Student: The target is arsenate reductase (glutaredoxin) from Bacteroidota.

Target sequence: MVRIYHNPRCRKSRAGLDFLKTKNIDFEIIEYMKKSLPASEIRSILKKSGLKIEDLLRKQEDDYKNLIKGKQLTEDELIDMIVSFPNLLQRPIVISDTQAVIADPPENLNIIL

Starting nanobody, numbered sequentially along the chain: QVQLVESGGGLVQAGGSLRLSCVVSGSTSNVRLMGWYRQAPGKQRELVAAILRSGTFIYVDSVKGRFTISKDNAKKTVYLQMNSLKPEDTADYFCNLIASDDEYLDVWGQGTQVTVSS

In silico complex, binder last:
């Protein structure tokens, strides 16, 4: 089952969702700002995408600048920060049974579809 | 389930000190963060200080050097020592606990008021 981690207030997240809708597949929308992610899901995204934890961080966020920037936090600590401050999570993220991508640009979805 | 109860708030003059306590009752595993937030009237709730599972301390710049977060695992209590208090520290202070592995748990206390008079 394909899932998209989506923030409807984000233009890039909406673009990724719109692109996914053109693919005529079943998927579930997860509004992670309302229904936050457990740490195991963040680890699943990293495993399936091959991305580094730093790639999942939105470095322009005040929470990044105020709490993370300039600190030497471990991967596990950065996961804990994303769990605790969901606005840090890069979006949109699309995950299948075997793969995950950041769907910005939306064409990155072609890798897993 | 898990409950958080804050205490130690009150009225204090500028330059004074207070120590807030947050007692954790119930059982939880996989605690990722314990922290203190504050909310002044008409403003959004903001993080003040936190302890990560690793033991790493996080402070916002406005309180760094003045506030100290600590915990006593035996008493299941998290403390916020607030020194050199300023009127802008006036707010409701809330304890928060985030636990997560396969399931997400986000627990808040009821808050304790801190008022700093000029």
């Amino acid at each position: 089952m394909v899932r998209i981690y989506h923030n409807p207030r984000c233009r890039k997240s909406r673009a990724g969702l719109d692109f996914l809708k053109t693919k005529n597949i079943d998927f579930e929308i997860i509004e992670y700002m309302k229904k936050s992610l457990p740490a195991s899901e963040i680890r699943s995204i990293l495993k399936k995408s091959g991305l580094k934890i730093e790639d999942l961080l939105r470095k322009q966020e005040d929470d990044y600048k105020n709490l993370i920037k300039g600190k030497q936090l471990t991967e596990d600590e950065l996961i804990d920060m994303i769990v605790s401050f969901p606005n840090l999570l890069q979006r949109p993220i699309v995950i299948s049974d075997t793969q995950a991508v950041i769907a910005d640009p939306p064409e990155n979805l072609n890798i897993i579809l | 389930q898990v409950q958080l109860v804050e205490s130690g708030g009150g009225l204090v003059q500028a330059g004074g000190s207070l120590r807030l306590s947050c007692v954790v009752s119930g059982s939880t595993s996989n605690v990722r963060l314990m922290g203190w937030y504050r909310q002044a009237p008409g403003k959004q709730r903001e993080l003040v200080a936190a302890i990560l599972r690793s033991g790493t301390f996080i402070y916002v710049d406005s309180v760094k050097g003045r506030f100290t977060i600590s915990k006593d695992n035996a008493k299941k209590t998290v403390y916020l020592q607030m020194n050199s208090l300023k009127p802008e520290d006036t707010a409701d202070y809330f304890c928060n606990l985030i636990a997560s592995d396969d399931e997400y748990l986000d627990v808040w206390g009821q808050g304790t008021q801190v008022t700093v008079s000029s």

Tutor: All the structures and binding outcomes here are computed predictions, and none comes from an assay.

Student: The first mutant is Tyr104His, in the binder's CDR3. The tyrosine rests against the target's Ser36 and Val83. Should this replacement go into the affinity-maturation round?

Tutor: No; it is predicted to undermine binding, so the starting design stays as the template. His104 keeps Ser36 but loses Val83, and the binder's Leu33 comes away from the target's Phe85. The lost hydrophobic contact probably explains the drop in this setting.

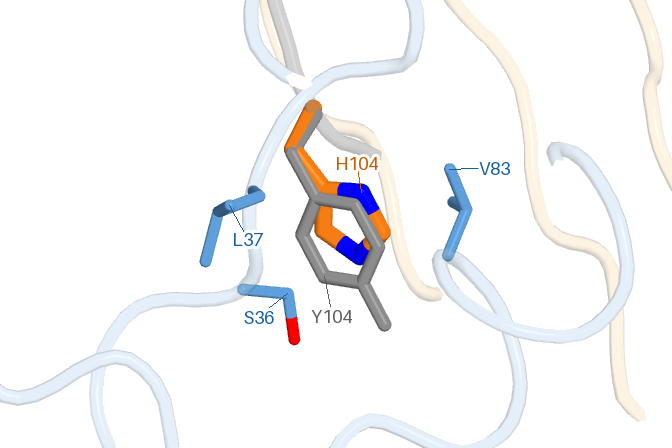
Tyr104His near target Ser36, Leu37 and Val83, with the old side chain in gray, the new one in orange and the target's residues in blue. Dashes in these pictures mark polar contacts in a single prediction; only those that persist from model to model count as bonds in the text.

Student: Next door in CDR3, Glu103 only grazes the target's Pro38. How does Glu103Asp alter the way the binder recognises the target?

Tutor: Predicted recognition is essentially unchanged, and the template keeps its glutamate. Aspartate also just brushes Pro38. Shortening a side chain that does so little at the interface presumably costs little.

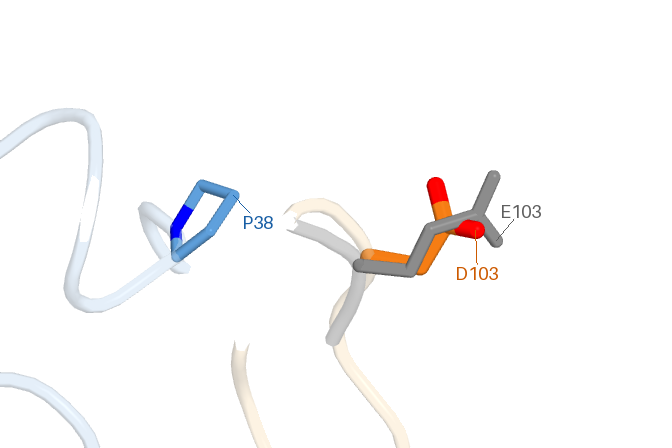
Glu103Asp beside target Pro38.

Student: The binder's Asp102, also in CDR3, hydrogen-bonds to the target's Ser40. Is the effect of Asp102Asn on affinity positive, negative, or null?

Tutor: About null in the prediction, so Asp102 stays. Asparagine is similar in size and makes the same hydrogen bond, which suggests that the negative charge is dispensable here.

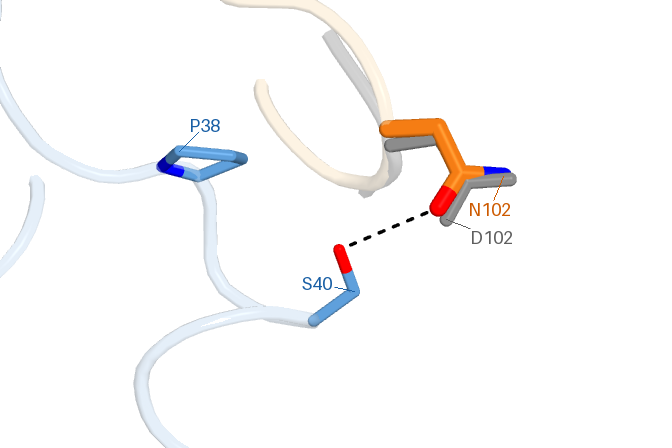
Asp102Asn with target Pro38 and Ser40.

Student: In CDR1, Arg32 lies against the target's Asp80 and forms a salt bridge with it, while sitting near the similarly charged target Arg43. Does Arg32Lys belong in the maturation round?

Tutor: No; it is expected to undermine binding severely. The mutant has no reliably predicted placement on the target, so there are no new contacts to read. Positive charge alone is apparently insufficient. Arginine's longer reach and flat guanidinium group, which can donate hydrogen bonds in several directions, may be what suits Asp80.

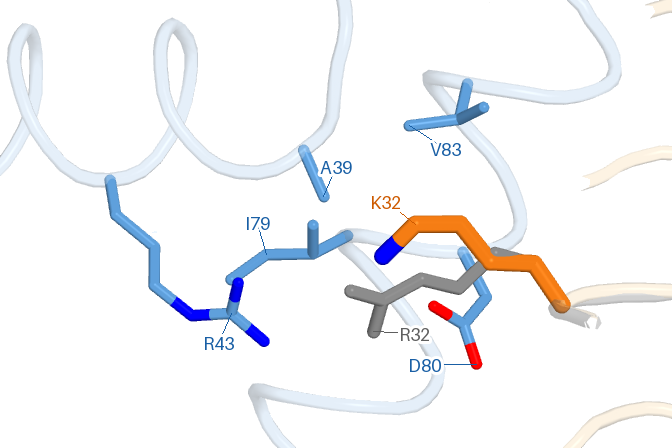
Arg32Lys laid onto the template's pose, near target Arg43, Asp80 and Val83.

Student: Ile58 in CDR2 touches the target's Leu67 and Lys71. What does Ile58Leu do to recognition?

Tutor: Predicted recognition improves, and this mutant becomes the template. Leu58 settles against the target's Met81 instead, and the binder's framework Lys64 is no longer close to target Lys71. Leucine branches farther from the backbone than isoleucine, which may help it meet the nonpolar methionine. Separating the positive charges could also contribute.

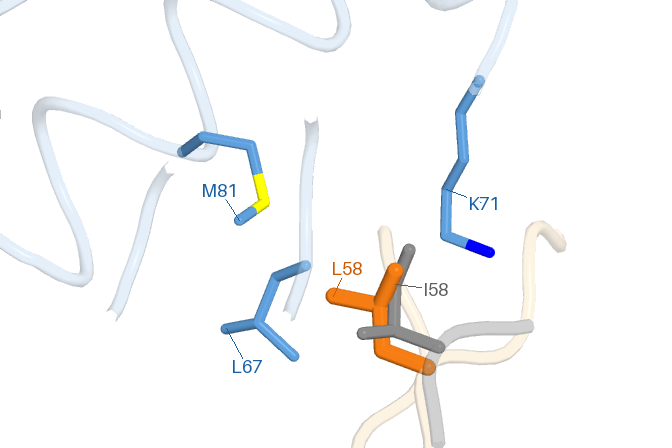
Ile58Leu among target Leu67, Lys71 and Met81.

Student: Also in CDR2, Leu52 nestles against the target's Glu77 and Met81. Is Leu52Asn positive, negative, or null for affinity?

Tutor: Strongly negative, by prediction, and Leu52 is retained. The complex can no longer be modelled with confidence. Asparagine has roughly leucine's shape, but its polar amide is probably a poor partner for methionine and the carbon stretch of glutamate.

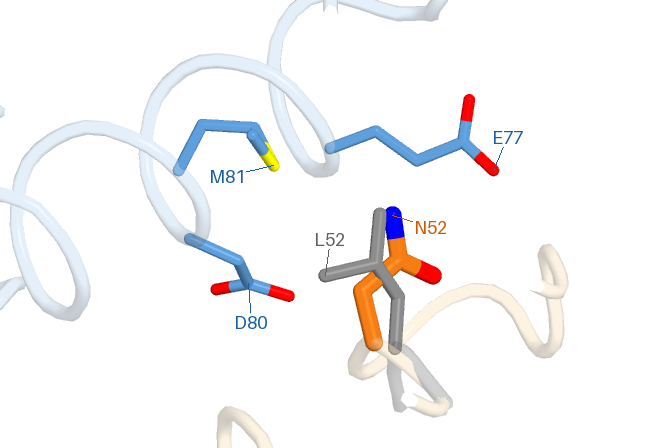
Leu52Asn overlaid on the template's pose, by target Glu77, Asp80 and Met81.

Student: Thr56, in the same loop, hydrogen-bonds to the target's Glu77. Should Thr56His be taken into maturation?

Tutor: No; computed binding is far weaker. Histidine leans on target Leu73 and Glu77 without making the hydrogen bond, and the binder's Lys64 is again close to target Lys71. A small hydroxyl seems to serve this carboxylate much better than a bulky ring does.

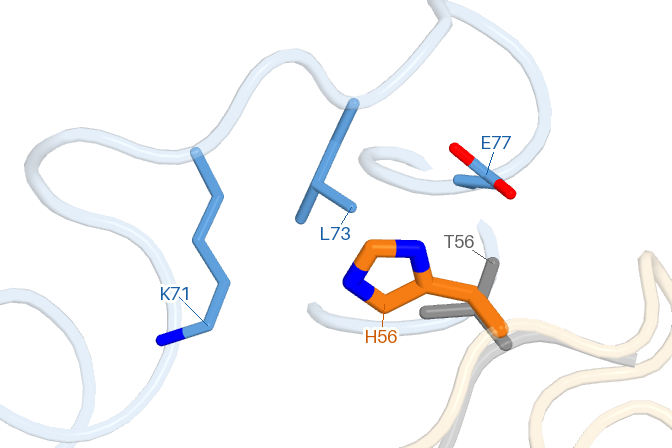
Thr56His with target Lys71, Leu73 and Glu77.

Student: The template's Leu58 sits against the target's Met81. How does Leu58Thr change recognition?

Tutor: Recognition is predicted to worsen greatly, with no dependable binding arrangement, so leucine stays. Threonine is smaller and more polar than either leucine or isoleucine. Taken together, these residues suggest that the position needs a sizeable hydrophobic side chain, with leucine's shape fitting best.

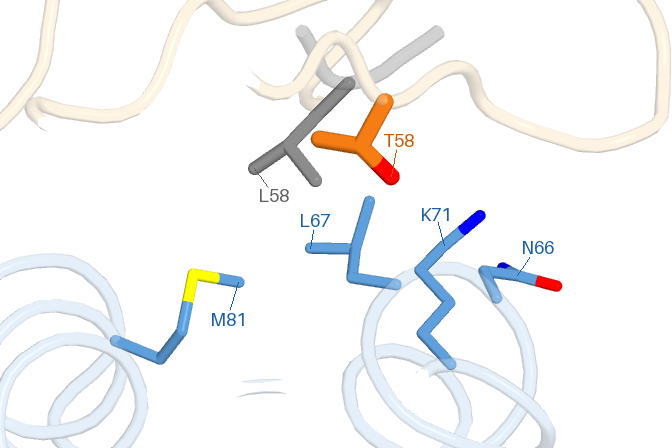
Leu58Thr near target Asn66, Leu67, Lys71 and Met81.

Student: Leu33 in CDR1 covers the target's Ser84 and Phe85. Which way does Leu33Pro move affinity, if at all?

Tutor: The predicted effect is sharply negative, and the template stands. It is again uncertain where the mutant would sit. Proline lacks leucine's reach toward the phenylalanine ring, and it also restricts the backbone and removes an amide hydrogen. Either lost packing or a distorted loop could be responsible.

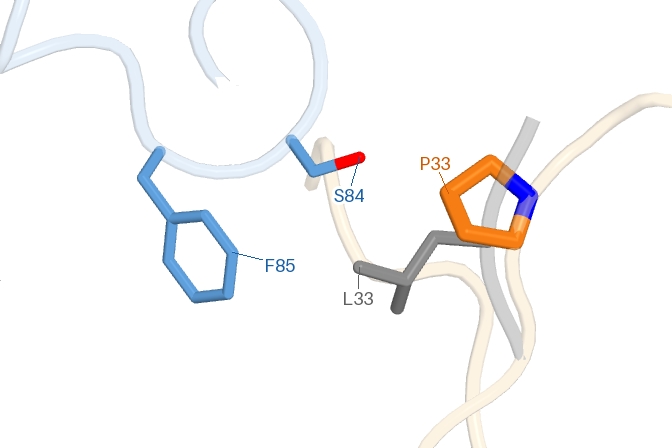
Leu33Pro placed on the template's pose, beside target Ser84 and Phe85.

Student: In CDR3, Tyr104 still contacts the target's Ser36 and Val83. Should Tyr104Pro go into the maturation round?

Tutor: Optional; predicted binding is about the same, and the template keeps tyrosine. Pro104 touches Ser36 and Pro38 and gives up Val83. Elsewhere, the binder's Leu58 gains contact with target Lys71, while its Asp102 loses the hydrogen bond to Ser40. These gains and losses may roughly cancel.

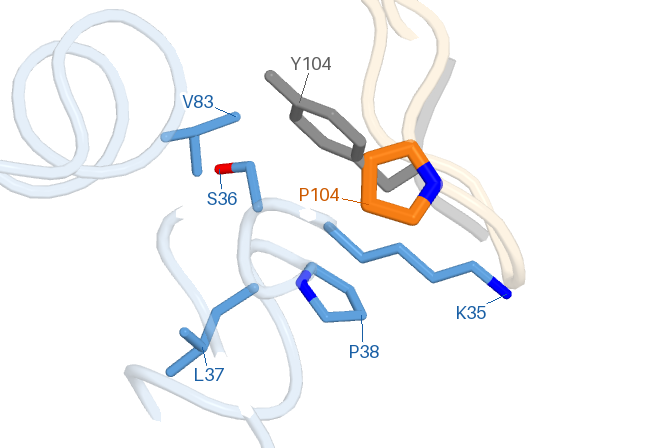
Tyr104Pro with target Ser36, Pro38 and Val83.

Student: Ser54 in CDR2 lies against the target's Glu77 and hydrogen-bonds to it. How is recognition altered by Ser54Tyr?

Tutor: It worsens in the model, so serine remains. The binder adopts a different pose, in which Tyr54 packs against target Ala39, Asp80 and Val83, hydrogen-bonds to the Ala39 backbone, and makes a backbone hydrogen bond with Asp80. The ring may be too large for the original spot beside Glu77, and its new contacts apparently do not make up for the move.

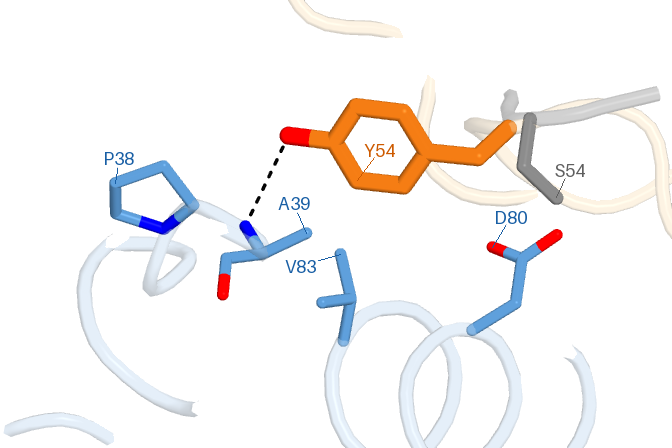
Ser54Tyr with the earlier binder laid onto the new pose, near target Ala39, Asp80 and Val83.

Student: In the template, Asp101 of CDR3 is held to the target's Ser40 by backbone hydrogen bonding. Is the effect of Asp101Glu positive, negative, or null?

Tutor: Positive for predicted affinity, and this mutant is the new template. Glu101 keeps the bonding to Ser40, adds a backbone-to-backbone bond with target Ala39, and forms a salt bridge with target Arg43. Aspartate makes that bridge in the starting design but lacks it in the Leu58 template. The extra methylene probably lets the carboxylate reach the arginine while the backbone stays well seated.

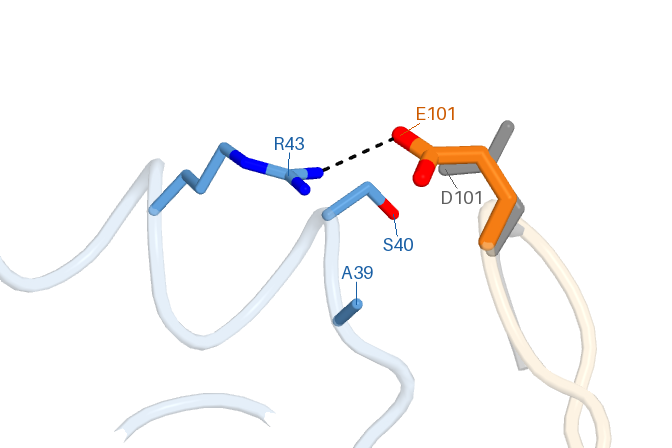
Asp101Glu with target Ala39, Ser40 and Arg43.

Student: With Leu58 and Glu101 in place, the binder's Tyr104 continues to touch target Ser36 and Val83. Should Tyr104His go into maturation on this template?

Tutor: Yes; here it is predicted to boost binding, and it is carried forward. This time His104 holds both Ser36 and Val83, and the binder's Arg32 and Ser100 also close in on Val83. The same replacement loses that valine in the starting design, so the smaller ring seems to help only when the surrounding interface positions it suitably. These mutants cannot tell us whether Leu58, Glu101 or both make the difference.

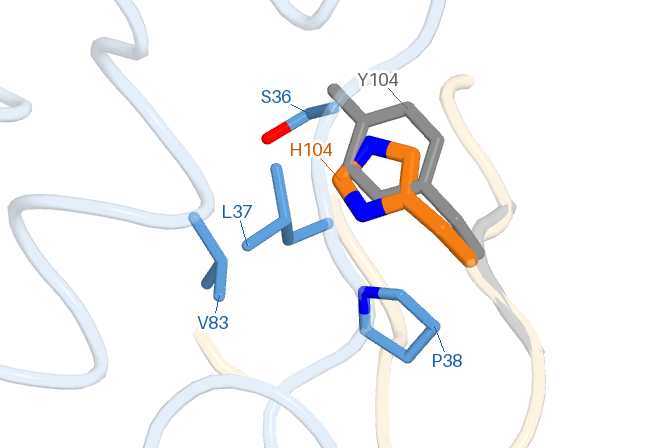
Tyr104His among target Ser36, Leu37, Pro38 and Val83.

Student: Ile98 in CDR3 rests on the target's Ser84. How does Ile98Leu affect recognition?

Tutor: Modelled recognition is much worse, and isoleucine is kept. Leu98 shifts to target Asp80 and Val83. The binder's Leu33 loses Ser84 and Phe85, and its Arg32 loses Val83. New contacts from binder Ser54 to Glu77, Leu58 to Lys71 and Glu101 to Arg43 do not compensate. The altered branching probably unseats CDR1, so a swap that helps at position 58 need not help elsewhere.

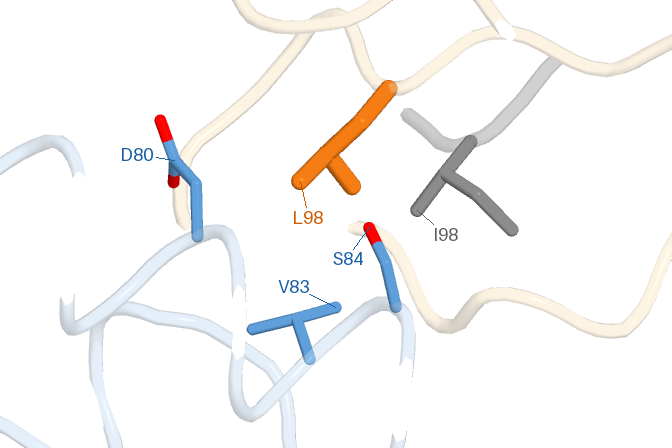
Ile98Leu near target Asp80, Val83 and Ser84.

Student: The template's His104 lies against target Ser36 and Val83. Is His104Pro positive, negative, or null for affinity?

Tutor: Negative, as computed, so histidine stays. Pro104 touches only the target's Lys35. The binder's Ser100 leaves Val83 and trades its hydrogen bond to the Ala39 backbone for a backbone-to-backbone one. Binder Arg32 picks up Ala39, and binder Arg53 comes near the like-charged target Arg43. Proline roughly matches tyrosine in an earlier template, but here it probably forfeits the closer fit around Val83 that comes with histidine.

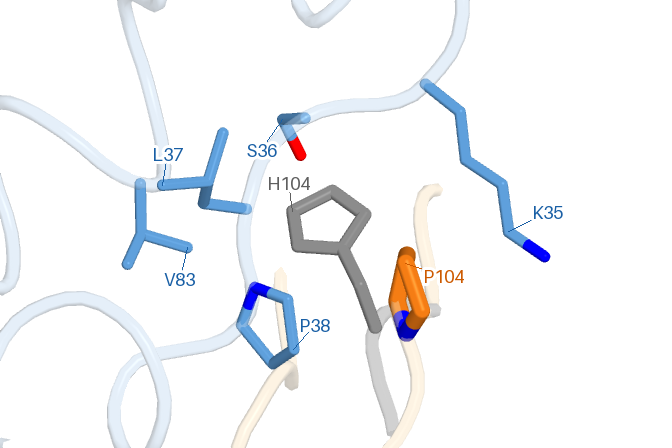
His104Pro with target Lys35, Ser36 and Val83.

Student: Ser100 in CDR3 hydrogen-bonds to the backbone of target Ala39 and touches Val83. Does Ser100Trp earn a place in the maturation round?

Tutor: No; it is predicted to weaken binding greatly. Trp100 spreads over target Ser36, Leu37 and Pro38, abandoning serine's contacts. The binder's Glu101 loses its backbone bond to Ala39, and its Arg32 moves away from Arg43 and stops packing against Asp80. Binder Arg53 approaches Arg43, and Leu58 touches target Lys71. The large indole likely pushes neighbouring residues out of position.

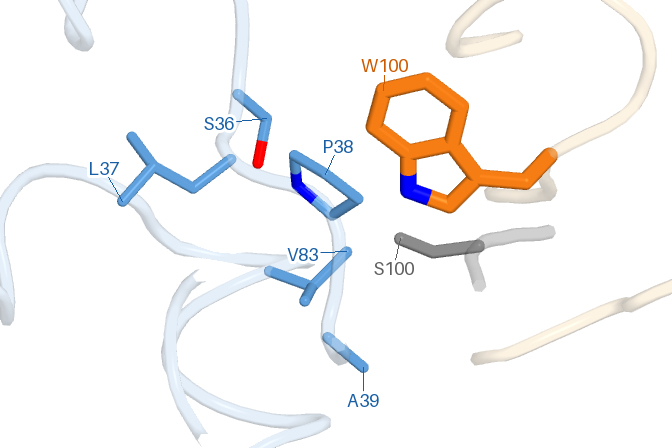
Ser100Trp among target Ser36, Leu37, Pro38, Ala39 and Val83.

Student: Which design comes out best overall?

Tutor: The template carrying Ile58Leu, Asp101Glu and Tyr104His. It is predicted to bind far better than the starting nanobody, and its interface is modelled with confidence.

Final sequence: QVQLVESGGGLVQAGGSLRLSCVVSGSTSNVRLMGWYRQAPGKQRELVAAILRSGTFLYVDSVKGRFTISKDNAKKTVYLQMNSLKPEDTADYFCNLIASEDEHLDVWGQGTQVTVSS

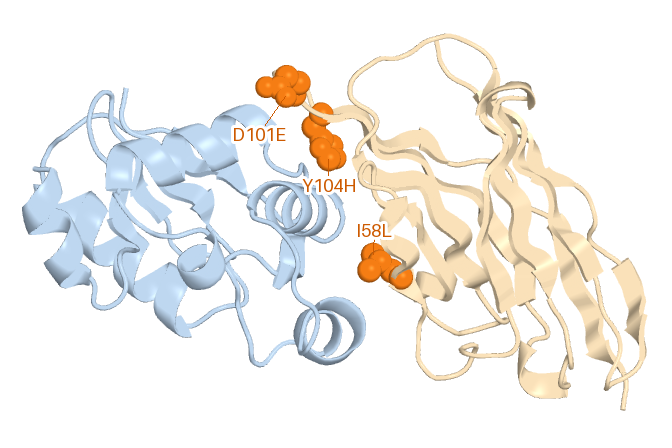
The whole final complex, with the target in pale blue, the binder in pale orange and the side chains that differ from the start as orange spheres.

Student: So what does this target want from a binder?

Tutor: The predictions favor closely fitted hydrophobic side chains over the target's Met81, Ser84 and Phe85: leucine at binder positions 33, 52 and 58, and isoleucine at 98. Framework Leu47 also covers target Leu67 and Phe85, though no mutant tests it.

Around that patch, they favor arginine at binder position 32 for target Asp80, which binder Arg53 also pairs with in the final design, and glutamate at 101 for target Arg43. Small hydroxyl residues suit binder positions 54 and 56, facing Glu77, and position 100, facing the Ala39 backbone. Histidine at 104 is preferred against Val83, but only with the other retained replacements present. Binder positions 102 and 103 tolerate the conservative changes tried.

The predictions argue against bulky rings in place of those small hydroxyls, polar residues at 52 or 58, and proline at 33 or in place of His104. Even lysine at 32 and leucine at 98 are best avoided, since this surface appears to select for shape as well as chemical class.